# Design review: a nanobody against antitoxin HicB

## The starting design

The target is the antitoxin HicB from Brevibacterium, possibly a single domain of it. All structures here are modelled, and every effect on binding is a computed estimate, with no experiment behind it.

Target sequence: MKRVIAAKAYRDGKWWTFEIPDLGMPTPSGSGATMKPVGQAKTASKVAQEAQDLAASWVDGDPDDFEVAVQFVLPERIELIQQRAEELEVRGRADLHEAAELRRQTVRGLLKGGVSQVDAATVLGLSRQRVQQLA

Starting nanobody, numbered sequentially along the chain: QVQLQESGGGLVQPGGSLRLSCAASGSVSSIRITGWYRQVPGKERELVATITDRGTIGFADSARGRFTISRGNAKNTVYLQMNNLKPEDTAVYYCWSLLRGTEGYETWGQGTQVTVSS

The two are predicted to dock like this:
């Protein structure tokens, strides 16, 4: 069973700096400060492997004993834009689902009122096959 | 046991360079991570740079772009090349190593003074 560790990474000049807070250890001074593993990678895709290697070196273990979950920390402005986009996507999916349900109700309402599937297709501008699917 | 001996500190003008060396002796195969910390009087020691036995390198923000860390061919000496030095880099620089074992076993050198002043 691999130990899952979180690595926080952020862009810092030419490098992706990452740290592994959960592996922090007290300093010898006893002041309450901790020493936590810190490393750099040239590309974002290399952060997970570099963090895995750093963790193994830090605890005197095997890289294969770790699975790294990288959290890339974005600047606040960029994070807000990303969140807004996600909110809009969720709402759009909900709206599309509701529209699909209402189209189904329209077809079923006509059929319940005695309109044939052929006539429902004509009235609604749909194929006969589509009316069958929505029934 | 591992002993660490720093060298290369001294007085340098702003914009200058120094190369610190950390020579390890004793059971050097037990070293997992070697690094440099520095301390200004009245403050806690702070990370400058690290290099692991697997080659992962880390730098503090204040050092990135100006400092490099490397290991000699025999792997028992670690170098910190410091370029474009500034007065705020003035500190005692300590070599530090994390040794094998899950208990956080570590050793420190005695420190070498770096002074950046005109």
């Amino acid at each position: 069973m691999k130990r899952v560790i979180a690595a926080k990474a952020y862009r810092d000049g030419k490098w992706w700096t990452f740290e592994i807070p959960d592996l922090g250890m007290p300093t010898p001074s006893g002041s309450g400060a901790t020493m936590k593993p810190v490393g750099q990678a040239k590309t974002a895709s290399k952060v997970a492997q570099e963090a895995q290697d750093l963790a193994a070196s830090w605890v005197d273990g095997d890289p294969d004993d770790f699975e790294v979950a990288v959290q890339f920390v974005l600047p606040e402005r960029i994070e807000l834009i990303q969140q807004r986009a996600e909110e809009l996507e969720v709402r759009g999916r909900a709206d599309l689902h509701e529209a699909a349900e209402l189209r189904r109700q329209t077809v079923r309402g006509l059929l319940k009122g005695g309109v044939s599937q052929v006539d429902a297709a004509t009235v609604l501008g749909l194929s006969r096959q589509r009316v069958q699917q929505l029934a | 046991q591992v002993q660490l001996q720093e060298s290369g500190g001294g007085l340098v003008q702003p914009g200058g360079s120094l190369r610190l060396s950390c020579a390890a002796s004793g059971s050097v195969s037990s070293i997992r991570i070697t690094g440099w910390y520095r301390q200004v009087p009245g403050k806690e020691r702070e990370l400058v740079a690290t290099i692991t036995d697997r080659g992962t390198i880390g730098f503090a923000d204040s050092a990135r772009g100006r400092f490099t860390i490397s290991r000699g061919n025999a792997k028992n000496t670690v170098y910190l090349q410091m370029n474009n030095l500034k007065p705020e880099d003035t500190a005692v620089y300590y070599c530090w190593s994390l040794l094998r074992g899950t208990e956080g076993y570590e050793t420190w050198g005695q420190g070498t003074q770096v002074t950046v002043s005109s």

All three CDRs meet a target helix. The binder's Ile33, Trp96 and Leu98 gather around its Trp58, while the binder's Arg32 and Arg100 reach the acidic Asp60 just beyond it. CDR2 also forms backbone hydrogen bonds with Gln40 on a target strand, and the framework touches the target's Asp12, Pro28, Met35 and Val38.

Each step changes the binder and is compared with the reference, the best design up to that point.

## The CDRs around the target helix

Step 1 changes Arg100 to Ile in CDR3 and comes out behind in the prediction. The arginine forms a salt bridge with the target's Asp60, which isoleucine cannot do. The variant has no reliable placement on the target, suggesting that this charge pair helps anchor the binder.

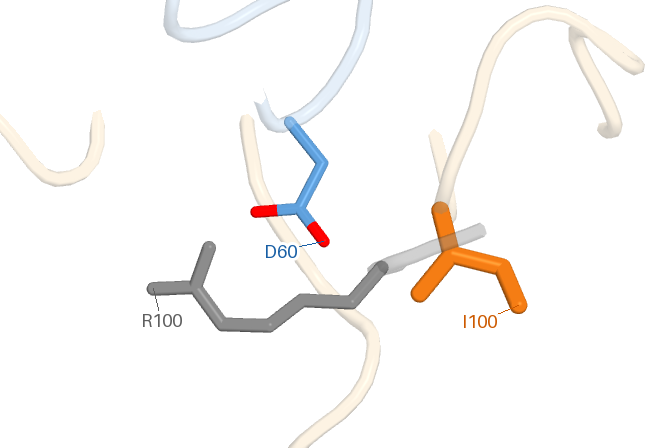
Arg100 to Ile near the target's Asp60, with the old side chain gray, the new one orange and target residues blue. Only one of the repeated predictions is pictured each time, with dashes for its possible hydrogen bonds; the description keeps to bonds found in a majority of the models.

Step 2, Ile33 to Trp with Leu98 to Val, is predicted to weaken binding. Both original residues lie against the target's Trp58, with Ile33 also meeting Ser57 and Leu98 meeting Met25. No dependable complex emerges. Tryptophan may crowd this patch, or valine may fall short of it.

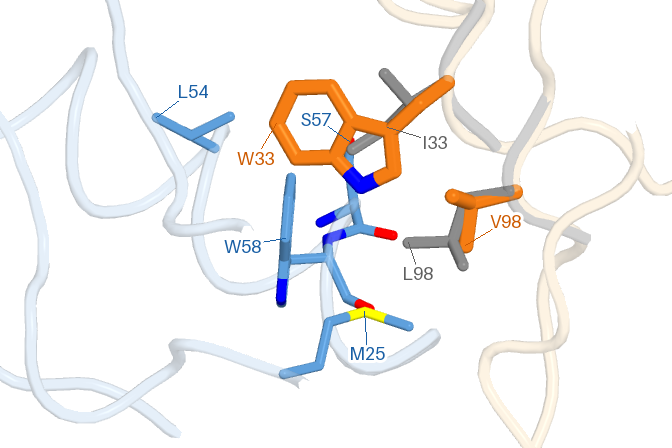
Ile33 to Trp and Leu98 to Val, overlaid on the earlier pose near the target's Met25, Ser57 and Trp58.

Step 3 combines Arg54 to Trp, Thr56 to Trp and Glu106 to Tyr, and the prediction puts it behind. In the reference, these residues respectively touch the target's Asp53 and Pro63, hydrogen-bond to its Glu50, and rest on its Pro28. The variant's position is uncertain. Large rings may suit the acidic helix face poorly, though no single change can be blamed.

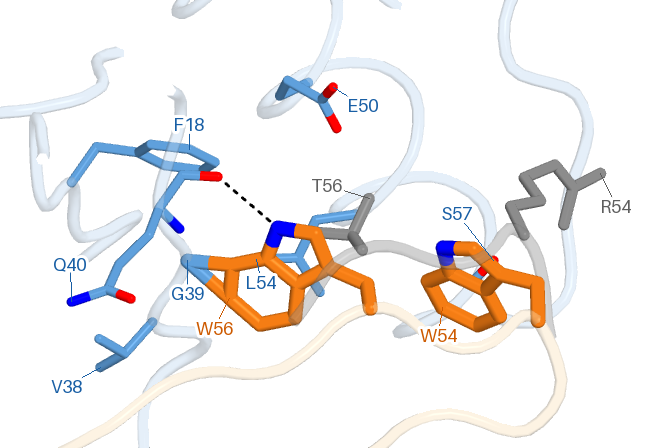
Arg54 to Trp and Thr56 to Trp near the target's Gln40, Glu50 and Ser57.

Step 4 changes Thr56 to Asn and Ile57 to Leu in CDR2, and comes out far ahead in the prediction. Asn56 keeps the hydrogen bond to the target's Glu50, while Leu57 gives up a backbone bond to Gln40 and only grazes the strand. Elsewhere, the binder's Trp96 leaves Met35 and its Glu106 leaves Pro28, but framework Glu44 gains hydrogen bonds to the target's Thr27 and Ser29 and a contact with Ala33. A slight reseating of the binder may explain the gain. Both changes are carried into the new reference.

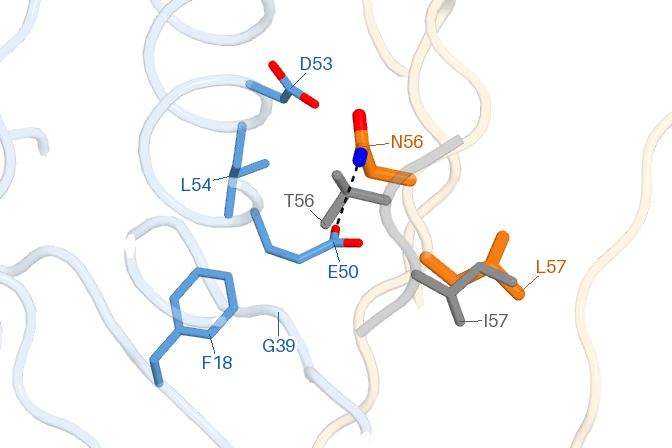
Thr56 to Asn and Ile57 to Leu beside the target's Gly39, Glu50 and Leu54.

In step 5, Arg32 to Met and Trp96 to Leu are predicted to weaken binding greatly. Arg32 hydrogen-bonds to the backbone of the target's Ser57 and Trp58 and lies against Asp60, while Trp96 touches Trp58. Methionine cannot donate those bonds and leucine offers less surface, so either could explain why the model fails to settle on a complex.

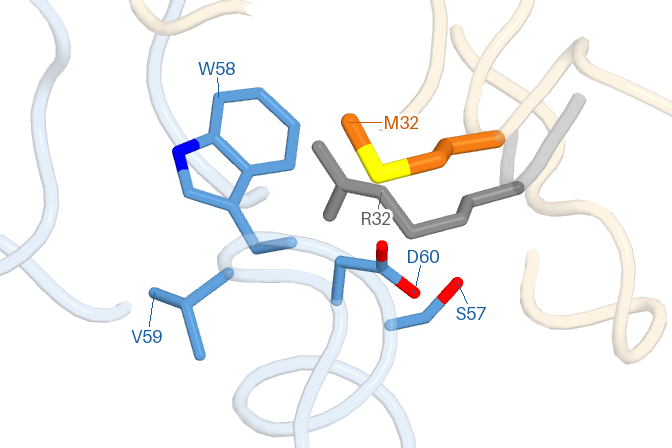
Arg32 to Met beside the target's Ser57, Trp58 and Asp60.

Step 6 changes only Arg32 to Glu and falls far behind in the prediction, with no trustworthy placement. A helix end exposes backbone carbonyls that welcome a positive hydrogen-bond donor. Glutamate removes that donor and probably repels the target's Asp60 as well.

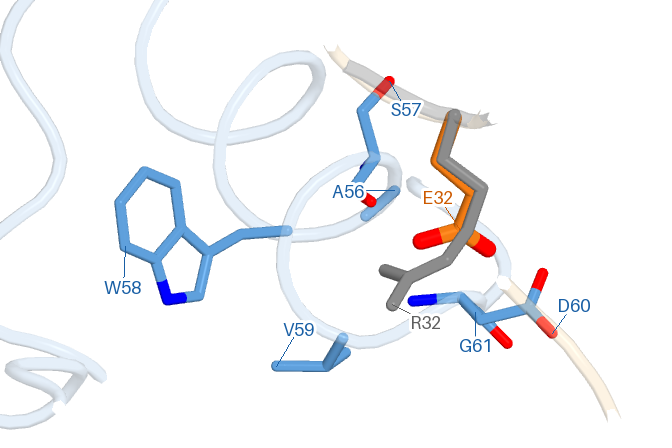
Arg32 to Glu, overlaid on the earlier pose near the target's Ser57, Trp58 and Asp60.

## CDR2 between strand and helix

Step 7, Phe59 to Ile, is predicted to weaken binding sharply. Isoleucine still touches the target's Gln40 but loses the backbone hydrogen bond that Phe59 makes to it. The binder's Leu57 picks up a backbone bond to Gln40, while its Glu44 loses hold of the Thr27 loop. An aromatic ring at 59 may be what keeps the binder seated to reach both sites.

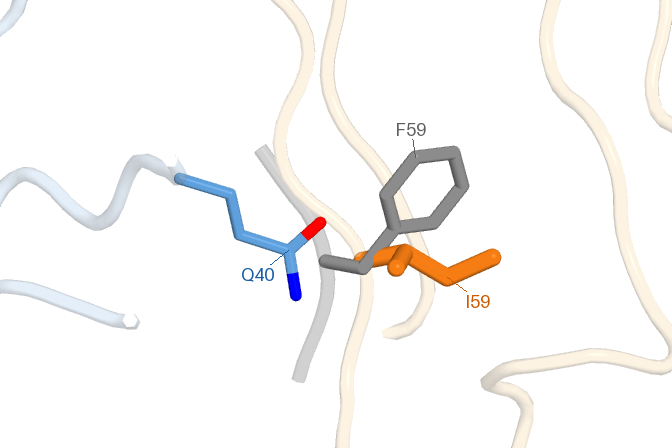
Phe59 to Ile against the target's Gln40.

With Asn56 to Asp and Gly58 to Glu, step 8 lands far behind in the prediction. The binder moves to a different pose. Asp56 abandons the target's Glu50 and sits near the like-charged Glu76, while Glu58 pairs with the target's Arg77. Repulsion from Glu50 or crowding at the strand, which Gly58 only skims, could drive the move, and the new salt bridge does not compensate.

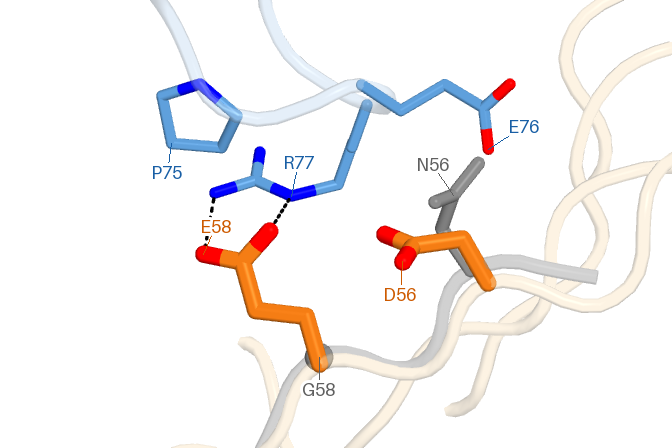
Asn56 to Asp and Gly58 to Glu near the target's Glu76 and Arg77, with the old binder overlaid on the new pose.

Step 9 brings Thr52 to Val, Asp53 to Gly and Asn56 to Phe, and is predicted to weaken binding severely. Thr52 touches the target's Ser57, the binder's Asp53 hydrogen-bonds to that serine, and Asn56 bonds to Glu50. None of the new side chains can hydrogen-bond, a plausible collective reason why no convincing complex forms.

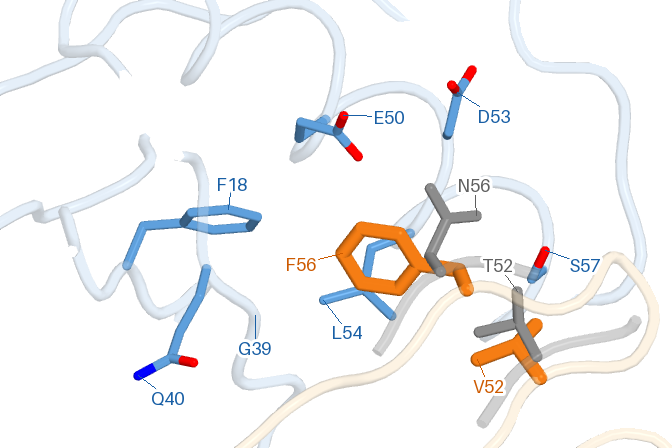
Asn56 to Phe and Thr52 to Val near the target's Glu50, Leu54 and Ser57.

## CDR3, the methionine patch and neighboring contacts

Step 10 changes Glu106 to Asn in CDR3 and is predicted to strengthen binding. Both side chains touch the target's Met25, and the binder's Trp96 now regains its contact with Met35. A small neutral amide may sit more comfortably than a charged group by these nonpolar residues. Asn106 joins the reference.

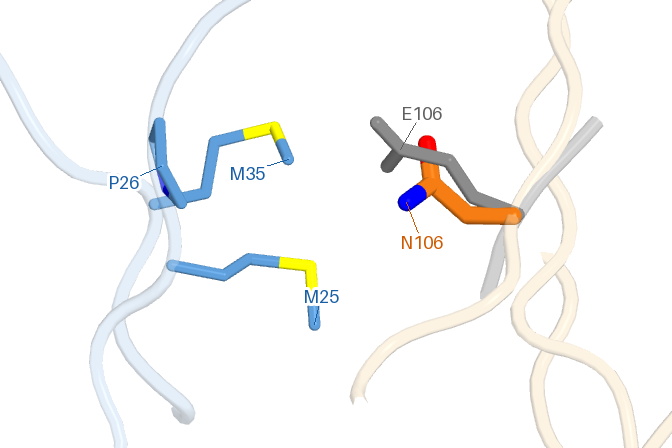
Glu106 to Asn beside the target's Met25, Pro26 and Met35.

Step 11, Tyr105 to Ser, comes out about level in the prediction. Neither side chain makes a lasting contact with the target, which fits the lack of effect. The reference keeps Tyr105.

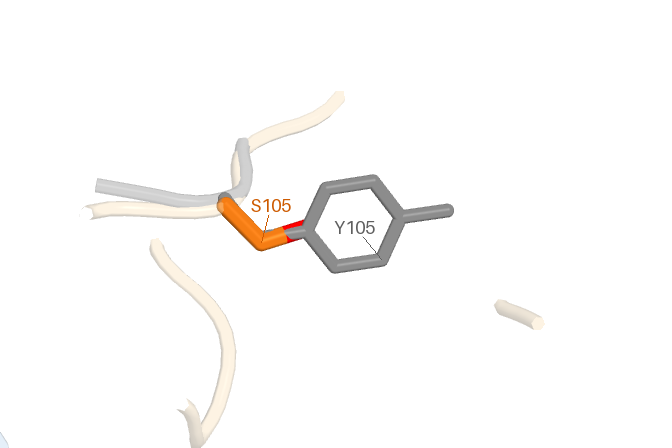
Tyr105 to Ser, with no target residue close enough to draw.

Step 12 tries Arg32 to Glu in CDR1 on the updated reference, and it finishes far behind in the prediction. As in step 6, the binder has no reliable position once arginine's bonds to the helix backbone are gone and an acid faces the target's Asp60.

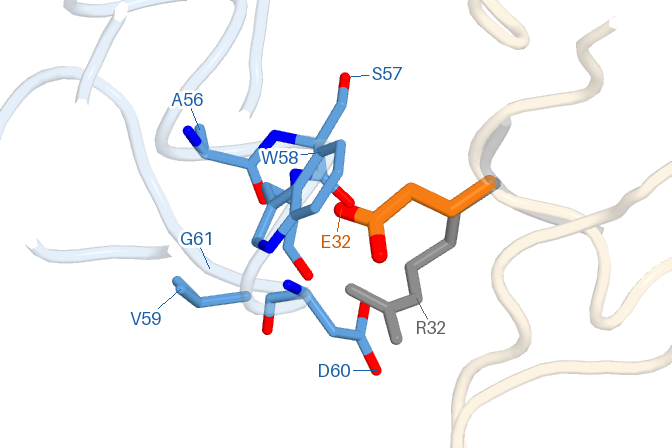
Arg32 to Glu, overlaid on the earlier pose beside the target's Trp58, Val59 and Asp60.

In step 13, Gly58 to Thr is predicted to weaken binding substantially. Threonine presses on the target's Val38 and Gly39, which glycine only brushes, yet the binder's Glu44 loses its contacts with Thr27, Ser29 and Ala33. The added side chain probably wedges the binder out of position, so a closer local contact costs it a distant one.

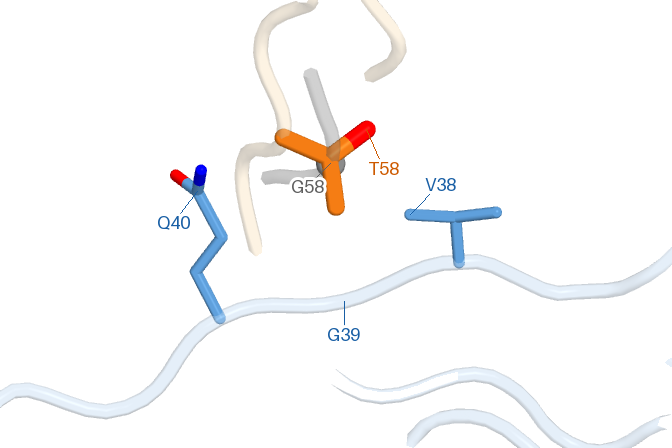
Gly58 to Thr against the target's Val38, Gly39 and Gln40.

Step 14 changes Gly104 to Asp and comes out behind in the prediction. Glycine lightly touches the target's Met25, and aspartate makes no persistent contact. So small a difference hardly explains the result, although CDR3 may need glycine's flexibility.

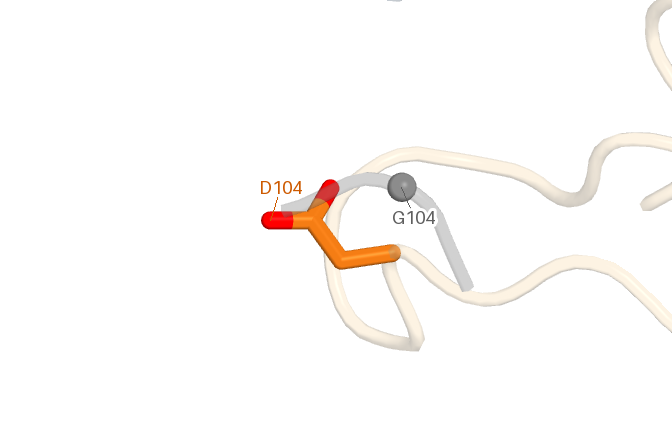
Gly104 to Asp, with the old binder overlaid on the new pose and no target residue close enough to draw.

## Across the helix and the strands

Step 15 combines Ile33 to Val, Arg54 to Glu and Gly101 to Arg, and the prediction places it far behind. In the reference, Ile33 meets the target's Ser57 and Trp58, and Gly101 grazes Asp60. Arg54 lies against the target's Asp53 and Pro63 and hydrogen-bonds to Ser57 and the Gly61 backbone. The variant cannot be placed with confidence. Charge reversal near the target's Asp53 is a likely cause, but it is not isolated.

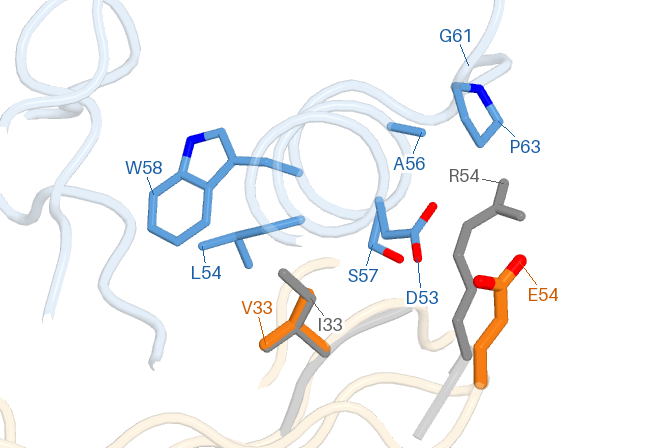
Arg54 to Glu and Ile33 to Val, overlaid on the earlier pose near the target's Asp53, Ser57 and Trp58.

Step 16, Arg54 to Tyr alone, is predicted to weaken binding greatly. The ring touches the target's Asp53, Ser57 and Pro63 but makes none of arginine's hydrogen bonds. The binder's Glu44 also loses its bond to Thr27, and its Asp61 loses contact with Tyr10. Covering this surface seems a poor substitute for a flexible, positive donor.

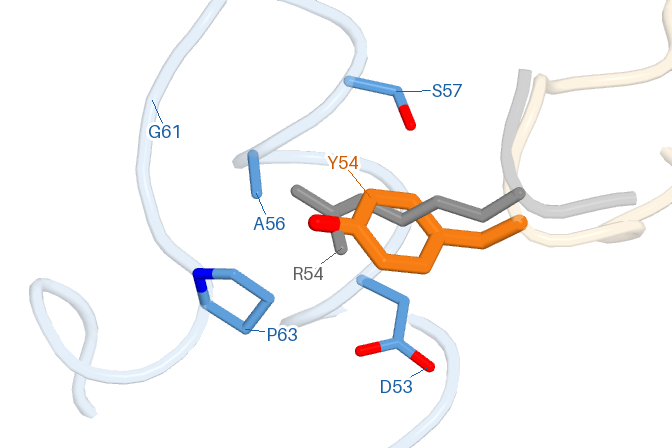
Arg54 to Tyr beside the target's Asp53, Ser57, Gly61 and Pro63.

Step 17 makes Arg32 to Gly, Asn56 to Arg and Trp96 to Gly, and trails far behind in the prediction. The glycines remove Arg32's bonds to the helix backbone and Trp96's contacts with the target's Met35 and Trp58. No credible complex remains, so whether Arg56 could replace asparagine as a partner for the target's Glu50 stays unknown.

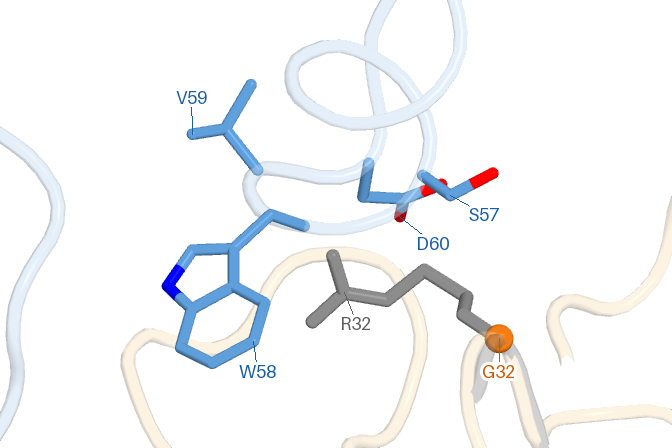
Arg32 to Gly, overlaid on the earlier pose near the target's Ser57, Trp58 and Asp60.

Step 18 changes Ile33 to Val, Phe59 to Trp and Thr102 to Ile, and comes out ahead in the prediction. Val33 keeps the contacts with the target's Ser57 and Trp58, and position 102 stays clear of the target. Trp59 retains the contact and backbone bond with Gln40 while also reaching the target's Trp15. The binder's Trp96 adds Met25, and its Arg54 leaves the target's Asp53. The larger ring at 59 is a plausible source of the gain, though it is not tested alone. All three changes are kept.

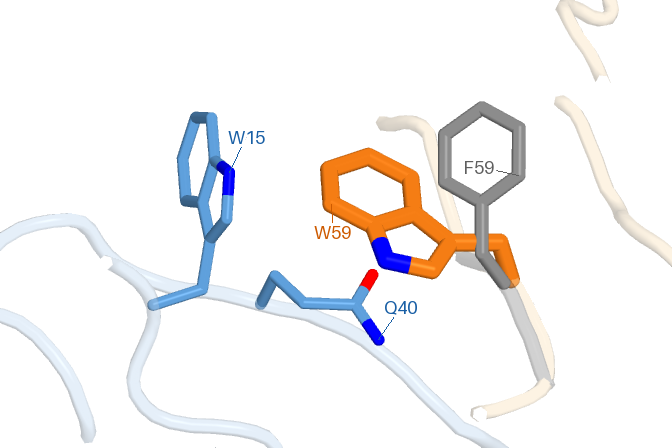
Phe59 to Trp against the target's Trp15 and Gln40.

## The whole complex

The design from step 18 is the best overall, far ahead of the start in the prediction and with a confidently modelled interface. It carries Val33, Asn56, Leu57, Trp59, Ile102 and Asn106.

Final sequence: QVQLQESGGGLVQPGGSLRLSCAASGSVSSIRVTGWYRQVPGKERELVATITDRGNLGWADSARGRFTISRGNAKNTVYLQMNNLKPEDTAVYYCWSLLRGIEGYNTWGQGTQVTVSS

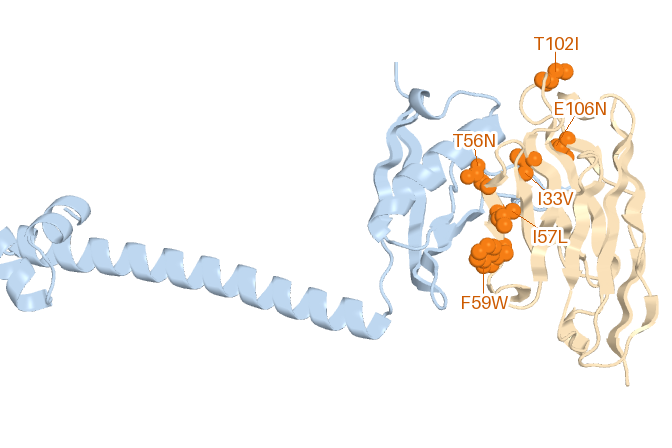
The whole final complex, with the target pale blue, the binder pale orange and the side chains that differ from the start as orange spheres.

## What this target wants

At the acidic helix end around the target's Asp60, the predictions favor arginine at binder positions 32, 54 and 100, each supported by a single-change step. Along the helix, the favored designs keep small polar residues at 52, 53 and 56, facing the target's Ser57 and Glu50. They cover its Trp58, Met25 and Met35 with the binder's Trp96, Leu98 and a modest aliphatic residue at 33, though these positions are only changed in combination. Neutral Asn is preferred to Glu at nearby 106.

At the strands, the predictions favor glycine at binder position 58 and an aromatic at 59, where tryptophan spans the target's Gln40 and Trp15. Framework Glu44's hold on the Thr27 loop is worth watching, because it appears with the large gain and erodes in several large losses.

The predictions argue against acids facing the acidic helix, swapping its polar partners for bulky rings, adding a side chain at binder position 58, and aspartate in place of Gly104.